# Antibody variants against ribosome-binding factor A

The target is ribosome-binding factor A from Ruthia magnifica subsp. Calyptogena magnifica.

Target sequence: MLEQTSYRVERISELIRRELTLLLKTTTKDPRLSGVMITDVLASRDLSSAKVFYTVTKEDRTVVEPILSKASGFFRSRLSKTLDLRHTPALGFIFDSASNTGARIEQLLSKL

Starting antibody Fv: VH: EVTLKESGPALVKPTQTLTLTCTFSGFSLTTFGWGVGWIRQPPGKALEWLANIKTSGYKYYNPSLKNRLTISKDTSKNQVVLTMTNMDPVDTATYYCARLDDKILDVWGQGTMVTVSS VL: DIQMTQSPSSLSASVGDRVTITCLASEDIWAHLAWYQQKPGKAPKLLIYAAPSLKSGVPSRFSGSGSGTDYTLTISSLQPEDFATYYCQQSYSNPWTFGGGTKVEIK

Predicted structure:
Amino acid sequence: MLEQTSYRVERISELIRRELTLLLKTTTKDPRLSGVMITDVLASRDLSSAKVFYTVTKEDRTVVEPILSKASGFFRSRLSKTLDLRHTPALGFIFDSASNTGARIEQLLSKL
Amino acid sequence: EVTLKESGPALVKPTQTLTLTCTFSGFSLTTFGWGVGWIRQPPGKALEWLANIKTSGYKYYNPSLKNRLTISKDTSKNQVVLTMTNMDPVDTATYYCARLDDKILDVWGQGTMVTVSS
Amino acid sequence: DIQMTQSPSSLSASVGDRVTITCLASEDIWAHLAWYQQKPGKAPKLLIYAAPSLKSGVPSRFSGSGSGTDYTLTISSLQPEDFATYYCQQSYSNPWTFGGGTKVEIK
Repeated sequence: MLEQTSYRVERISELIRRELTLLLKTTTKDPRLSGVMITDVLASRDLSSAKVFYTVTKEDRTVVEPILSKASGFFRSRLSKTLDLRHTPALGFIFDSASNTGARIEQLLSKL
Repeated sequence: EVTLKESGPALVKPTQTLTLTCTFSGFSLTTFGWGVGWIRQPPGKALEWLANIKTSGYKYYNPSLKNRLTISKDTSKNQVVLTMTNMDPVDTATYYCARLDDKILDVWGQGTMVTVSS
Repeated sequence: DIQMTQSPSSLSASVGDRVTITCLASEDIWAHLAWYQQKPGKAPKLLIYAAPSLKSGVPSRFSGSGSGTDYTLTISSLQPEDFATYYCQQSYSNPWTFGGGTKVEIK
């Protein structure tokens, strides 16, 4: 039971990460978001919310953070159209300061 | 290693019902976001998507064929079954099943040729 | 239904050439696009998913790009084993649809 619930949450988190990465690369018209990379997604156990960790390669985080926060409803709406979930998690964007190592950045780029 | 294999009749008469079974190994329909899709290809022509079934039990059908198609799964046997009614010579094609990684048809079976003729 | 228009329908090229295949969707598919390679008598093989993402084990000479309605598959240096028909496919909207295919012939 708990182990199967853990696999489900991990899988859903991965699918959210894939879709958000795609949406950031293809749908955003704001050039200030062009350097934003999703580093991880952690959905809550009840799937009511998801923490979306990100880093930046071009703009400062203080420029990006309010834009992502304002757009969270848009991203959630897009996710609800593409995922097979009864209820799409609410999104919270969190800057990932620990992910700025070169090896980590290279790993994230290989997933794009 | 993930593999899928299609099985069913090579020859079907017009108006008969086609039943195809996809037997797979190396994955299970137990975790969210996995599934099996069916695709066909008439000789010398492009691919046509038919139906998907997901672990959740959600089923998706090509609307042009919706009244003719039924898809089901047997999770314990690692099988997915496609049924297509009222077969016609234009339905002659190679039929494939493939694993779905969410929306990605990432591993395909070898295909089975089905000929519809008198 | 979203129509996928591939061009060219066929092409001939020499080993080492850069080959570009295009796929136009009749409406925005939000980069929900895959590319498949199919050799005669064989099942299709996935090369590219989610527009630019390369499937594990696929040679790096294959790349995908594009957004909105316009998508491209590029083979940077054509090899003899790349003789095949290539298909694009959208997974954004029901029904999922494939392009008509591009047959690549090696001179």

All structures and binding outcomes here are computed predictions, not laboratory measurements.

## Step 1: glutamine in place of H:Lys103, glutamate in place of L:Trp30

What happens when CDR-H3 loses a positive charge and CDR-L1 gains a negative one? (H: and L: mark the antibody's heavy and light chains, each numbered sequentially; unprefixed residues are the target's.)

Prediction: The pair is expected to diminish binding. In the parent, meaning the best design so far, H:Lys103 hydrogen-bonds to the backbone of Thr82, while L:Trp30 rests against Thr27 and Arg78. The variant cannot be placed reliably, and neither mutation can be singled out.

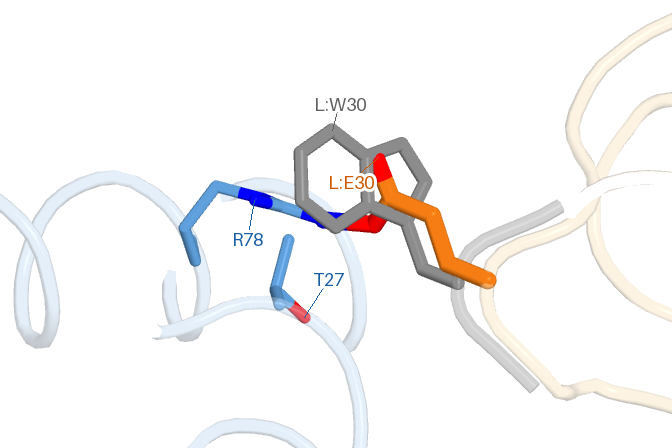
Glutamate (orange) in place of L:Trp30 (gray), with target residues Thr27 and Arg78 (blue). Each close-up shows one of several predicted models, with close polar atoms joined by dashes; the text follows the consensus of the predictions, so the two can differ.

## Step 2: tyrosine in place of H:Trp34, phenylalanine in place of H:Asp101

How does a smaller CDR-H1 ring fare alongside a new ring in CDR-H3?

Prediction: This variant is predicted to bind far more weakly. The parent's H:Trp34 lies against Arg11, and H:Asp101 forms salt bridges with Arg11 and Arg18. No dependable arrangement emerges for the variant. Phenylalanine cannot balance those charges, a plausible cost, though the tyrosine may contribute.

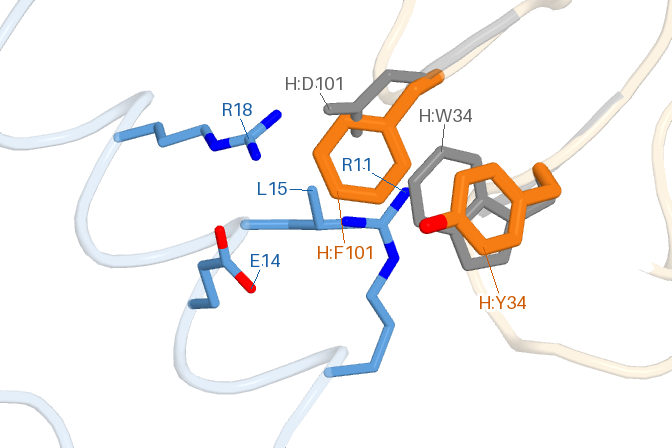
Phenylalanine in place of H:Asp101 and tyrosine in place of H:Trp34, overlaid on the parent's pose near Arg11 and Arg18.

## Step 3: arginine in place of L:His32

What does a full positive charge do here in CDR-L1?

Prediction: Modelled binding is about the same, so the parent stays. A hydrogen bond to Glu19 becomes a salt bridge, and contact with Leu22 persists. However, the arginine sits near the positive Arg78, which loses its contacts with L:Trp30 and L:Tyr92. These effects may cancel.

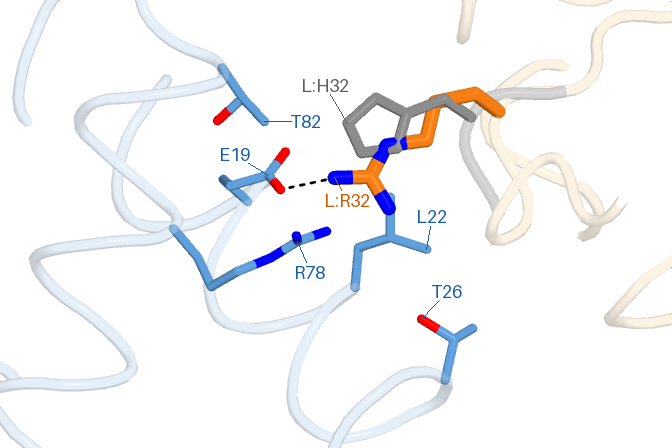
Arginine in place of L:His32, with Glu19, Leu22 and Arg78.

## Step 4: alanine in place of H:Asp102

What follows from trimming this CDR-H3 side chain to a methyl group?

Prediction: The mutation is predicted to diminish binding sharply. Aspartate lies against Leu15 on a target helix, whereas with alanine the complex is uncertain. That contact hardly explains so large a drop; perhaps aspartate also supports the loop's shape.

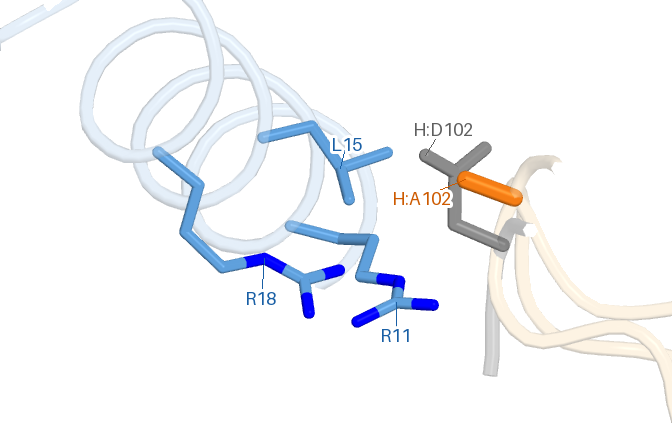
Alanine in place of H:Asp102, with Arg11, Leu15 and Arg18.

## Step 5: leucine in place of H:Phe32

How does a branched side chain compare with a ring in CDR-H1?

Prediction: Much weaker binding is expected. Phenylalanine nestles against Ile12, Leu15, Asp84 and Leu85, while its backbone hydrogen-bonds to Arg11. The leucine variant finds no reliable fit, suggesting that hydrophobicity alone cannot replace the broad, flat ring.

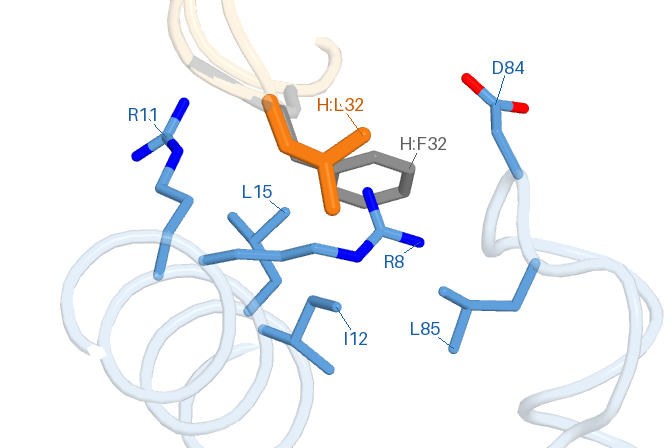
Leucine in place of H:Phe32, overlaid on the parent's pose near Ile12, Leu15 and Leu85.

## Step 6: tyrosine in place of both H:Phe32 and H:Trp34

What if both CDR-H1 positions change but stay aromatic?

Prediction: The antibody is predicted to bind far more weakly. The original rings meet the Ile12 patch and Arg11, respectively; where the tyrosines settle is unclear. A hydroxyl may suit that greasy patch poorly, or a smaller ring may cover Arg11 less well.

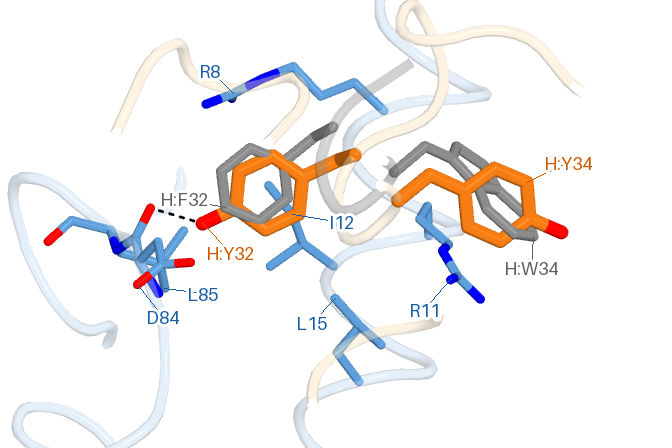
Tyrosines in place of H:Phe32 and H:Trp34, with Arg11, Ile12 and Leu85.

## Step 7: isoleucine in place of H:Asp102, glycine in place of L:Trp30

How does a greasier CDR-H3 combine with a pared-down CDR-L1?

Prediction: Together they greatly diminish computed binding. The parent's residues touch Leu15 and, on the light-chain side, Thr27 and Arg78. The variant has no trustworthy placement. Isoleucine might seem a natural partner for Leu15, but its effect cannot be separated from the glycine's.

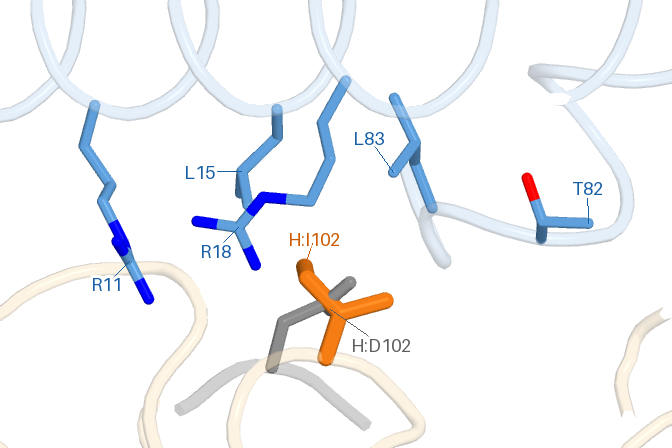
Isoleucine in place of H:Asp102, with Leu15, Arg18 and Leu83.

## Step 8: arginine in place of H:Tyr60

Does a positive charge at this CDR-H2 position matter?

Prediction: Expected binding hardly moves, and the parent is kept. Tyrosine hydrogen-bonds to Asp84, while arginine finds no lasting partner. Elsewhere, H:Lys103 gains a salt bridge to Glu19 and L:Trp30 leaves Arg78. The hydrogen bond appears dispensable or compensated.

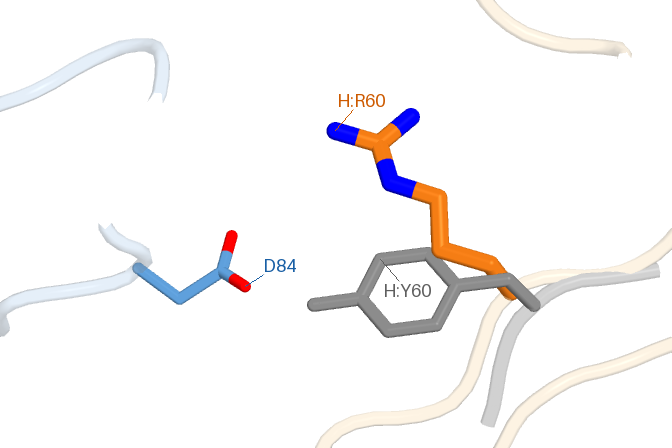
Arginine in place of H:Tyr60, with Asp84.

## Step 9: arginine in place of H:Tyr58, aspartate in place of L:Pro52

What comes of adding opposite charges to CDR-H2 and CDR-L2?

Prediction: The pair is predicted to boost binding, and this variant becomes the parent. H:Arg58 keeps tyrosine's contact with Asp84, in a target loop, and adds a salt bridge to it. Where proline only grazes Lys25, L:Asp52 forms another salt bridge. H:Lys103 also pairs with Glu19. Charge matching probably helps, though neither mutation can be credited alone.

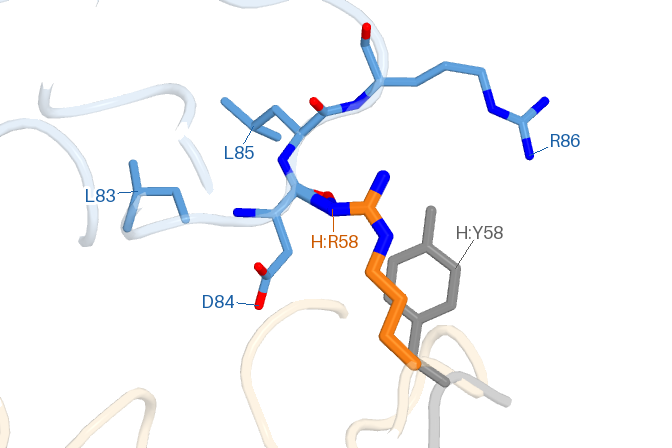
Arginine in place of H:Tyr58, with Asp84 and its neighbors.

## Step 10: glutamate in place of L:Ser53

What does a neighboring acid do in CDR-L2?

Prediction: Binding is modelled as essentially unchanged, so serine stays. Glutamate turns a glancing contact with Lys25 into a salt bridge. That lysine already pairs with L:Asp52 in the parent, so a second partner may be redundant.

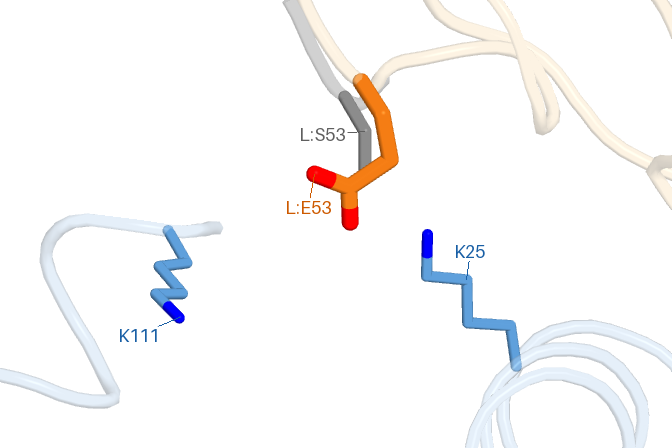
Glutamate in place of L:Ser53, with Lys25 and Lys111.

## Step 11: isoleucine in place of H:Phe32, glutamine in place of L:Tyr92

How does the design respond to replacing rings in CDR-H1 and CDR-L3?

Prediction: It is predicted to bind more weakly. Isoleucine keeps the backbone bond to Arg11 and touches Ile12, Asp84 and Leu85, but misses Leu15. Glutamine gives up tyrosine's hydrogen bond and packing with Arg78. Either loss could matter.

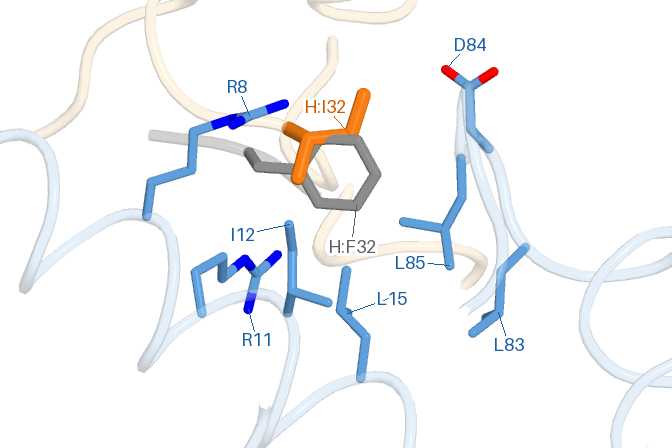
Isoleucine in place of H:Phe32, with Ile12, Leu15 and Leu85.

## Step 12: valine in place of L:Ala50

What is the effect of extra bulk in CDR-L2?

Prediction: Valine is expected to diminish binding. It touches Leu22, but alanine's backbone hydrogen bond to Lys25 disappears, as does a salt bridge between H:Lys54 and Asp84. The branched side chain may nudge the wider interface out of position.

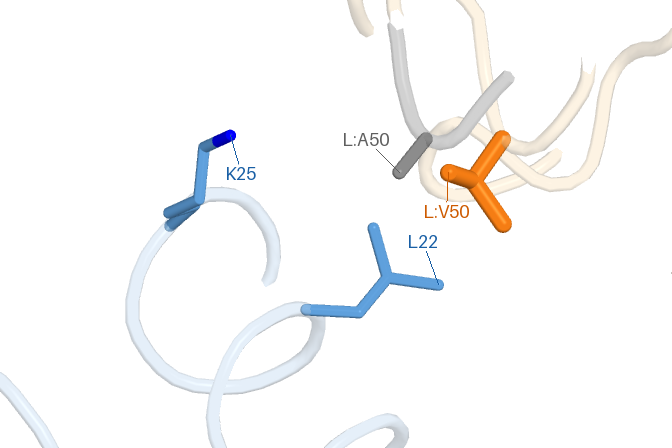
Valine in place of L:Ala50, with Leu22 and Lys25.

## Step 13: leucine in place of L:Ala31

And what about a longer hydrophobic side chain in CDR-L1?

Prediction: Computed binding stays roughly level, and alanine is retained. Leucine lies against Leu22, Lys25 and Thr26, which alanine only brushes. Meanwhile, L:Trp30 and L:Tyr92 lose some packing, and H:Asp102 approaches the similarly charged Glu19, possibly offsetting the gain.

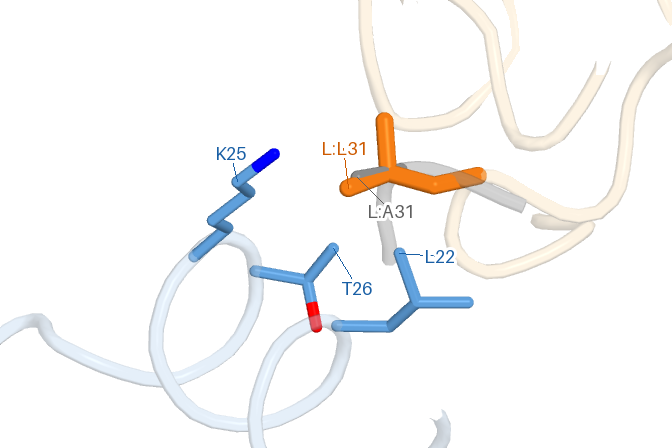
Leucine in place of L:Ala31, with Leu22, Lys25 and Thr26.

## Step 14: arginine in place of L:His32

How does this CDR-L1 mutation fare in a parent carrying H:Arg58 and L:Asp52?

Prediction: The variant is predicted to bind more tightly and becomes the parent. Arginine again converts the Glu19 hydrogen bond into a salt bridge and keeps touching Leu22, although H:Lys54 and H:Lys103 lose their salt bridges. Unlike in step 3, it makes no close approach to Arg78, which may explain why the same mutation now pays off.

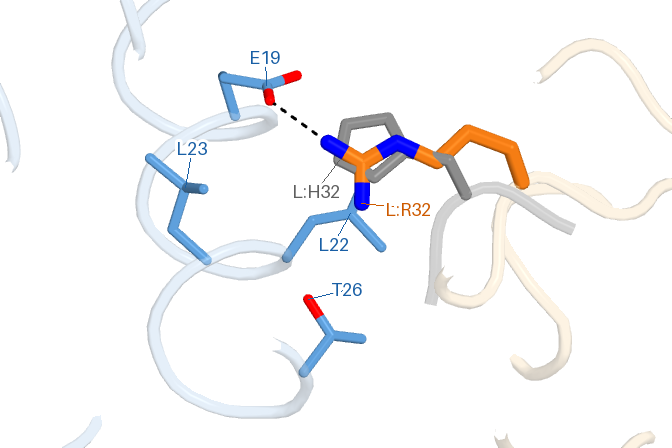
Arginine in place of L:His32, with Glu19 and Leu22.

## Step 15: tyrosine in place of both H:Gly33 and H:Asp101

What happens when CDR-H1 and CDR-H3 each gain a ring?

Prediction: Far weaker binding is expected. In the parent, glycine's backbone hydrogen-bonds to Arg11, and aspartate pairs with Arg11 and Arg18. The variant's position is unresolved, but crowding and lost charge pairing are both plausible causes.

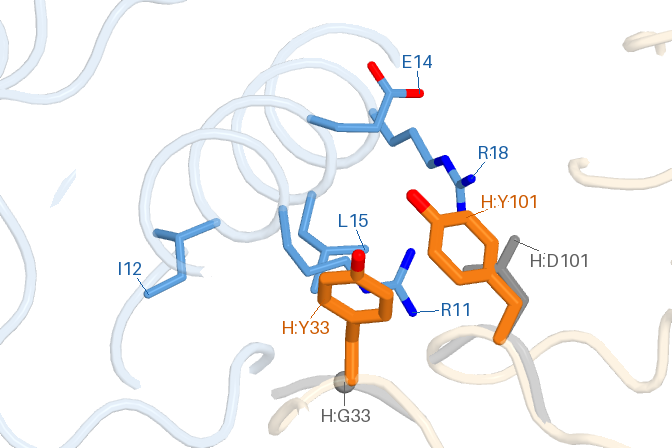
Tyrosines in place of H:Gly33 and H:Asp101, overlaid on the parent's pose near Arg11 and Arg18.

## Step 16: leucine in place of L:Trp30

How does a smaller hydrophobic residue do at this CDR-L1 site?

Prediction: Leucine is predicted to boost binding and is kept. Tryptophan touches Thr26 and Thr27, leucine only Thr26, while H:Arg58 gains packing against Asp84. The local contacts do not explain the improvement; the antibody may simply settle better.

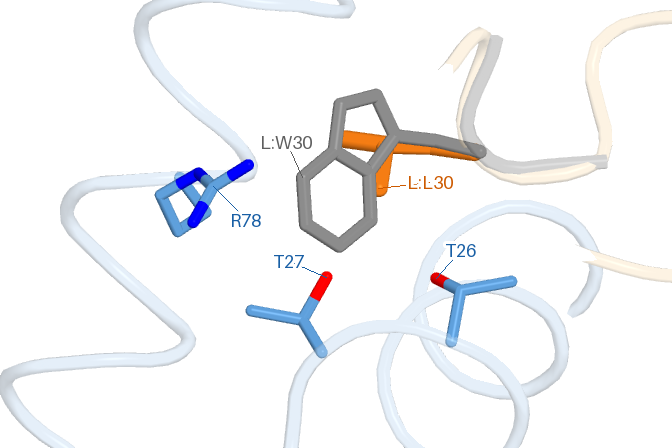
Leucine in place of L:Trp30, with Thr26, Thr27 and Arg78.

## The resulting design

The best design of the series comes from step 16 and carries H:Arg58, L:Leu30, L:Arg32 and L:Asp52. It is predicted to bind far more tightly than the start, with moderate confidence in the modelled interface.

Final sequence: VH: EVTLKESGPALVKPTQTLTLTCTFSGFSLTTFGWGVGWIRQPPGKALEWLANIKTSGRKYYNPSLKNRLTISKDTSKNQVVLTMTNMDPVDTATYYCARLDDKILDVWGQGTMVTVSS VL: DIQMTQSPSSLSASVGDRVTITCLASEDILARLAWYQQKPGKAPKLLIYAADSLKSGVPSRFSGSGSGTDYTLTISSLQPEDFATYYCQQSYSNPWTFGGGTKVEIK

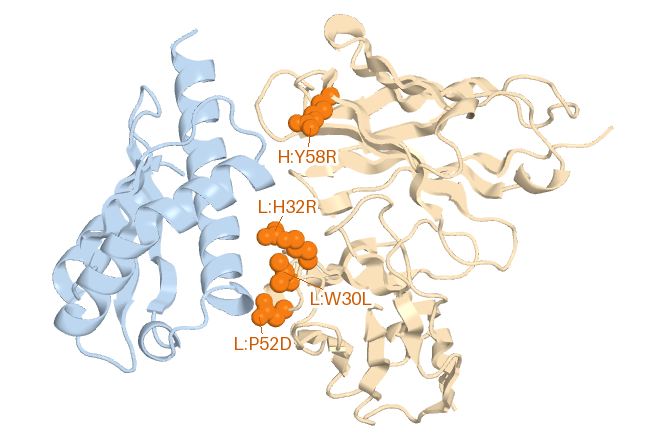
The final complex, with the target pale blue, the antibody pale orange and side chains that differ from the start as orange spheres.

## What this target wants from a binder

The predictions favor keeping the heavy-chain core: phenylalanine at H:32 against Ile12, Leu15 and Leu85; H:Gly33 and H:Trp34 at Arg11; an acid at H:101 pairing with Arg11 and Arg18; and aspartate at H:102. Single mutations support H:Phe32 and H:Asp102, while evidence for the others comes from pairs.

Around that core, they favor complementary charges: arginine at H:58 for Asp84 together with aspartate at L:52 for Lys25 and, in that background, arginine at L:32 for Glu19. With those present, leucine is preferred to tryptophan at L:30.

They argue against replacing the core residues or putting valine at L:50. Extra contacts alone are not enough: a second acid for Lys25, or a gain that also brings like charges together, leaves predicted binding about where it was.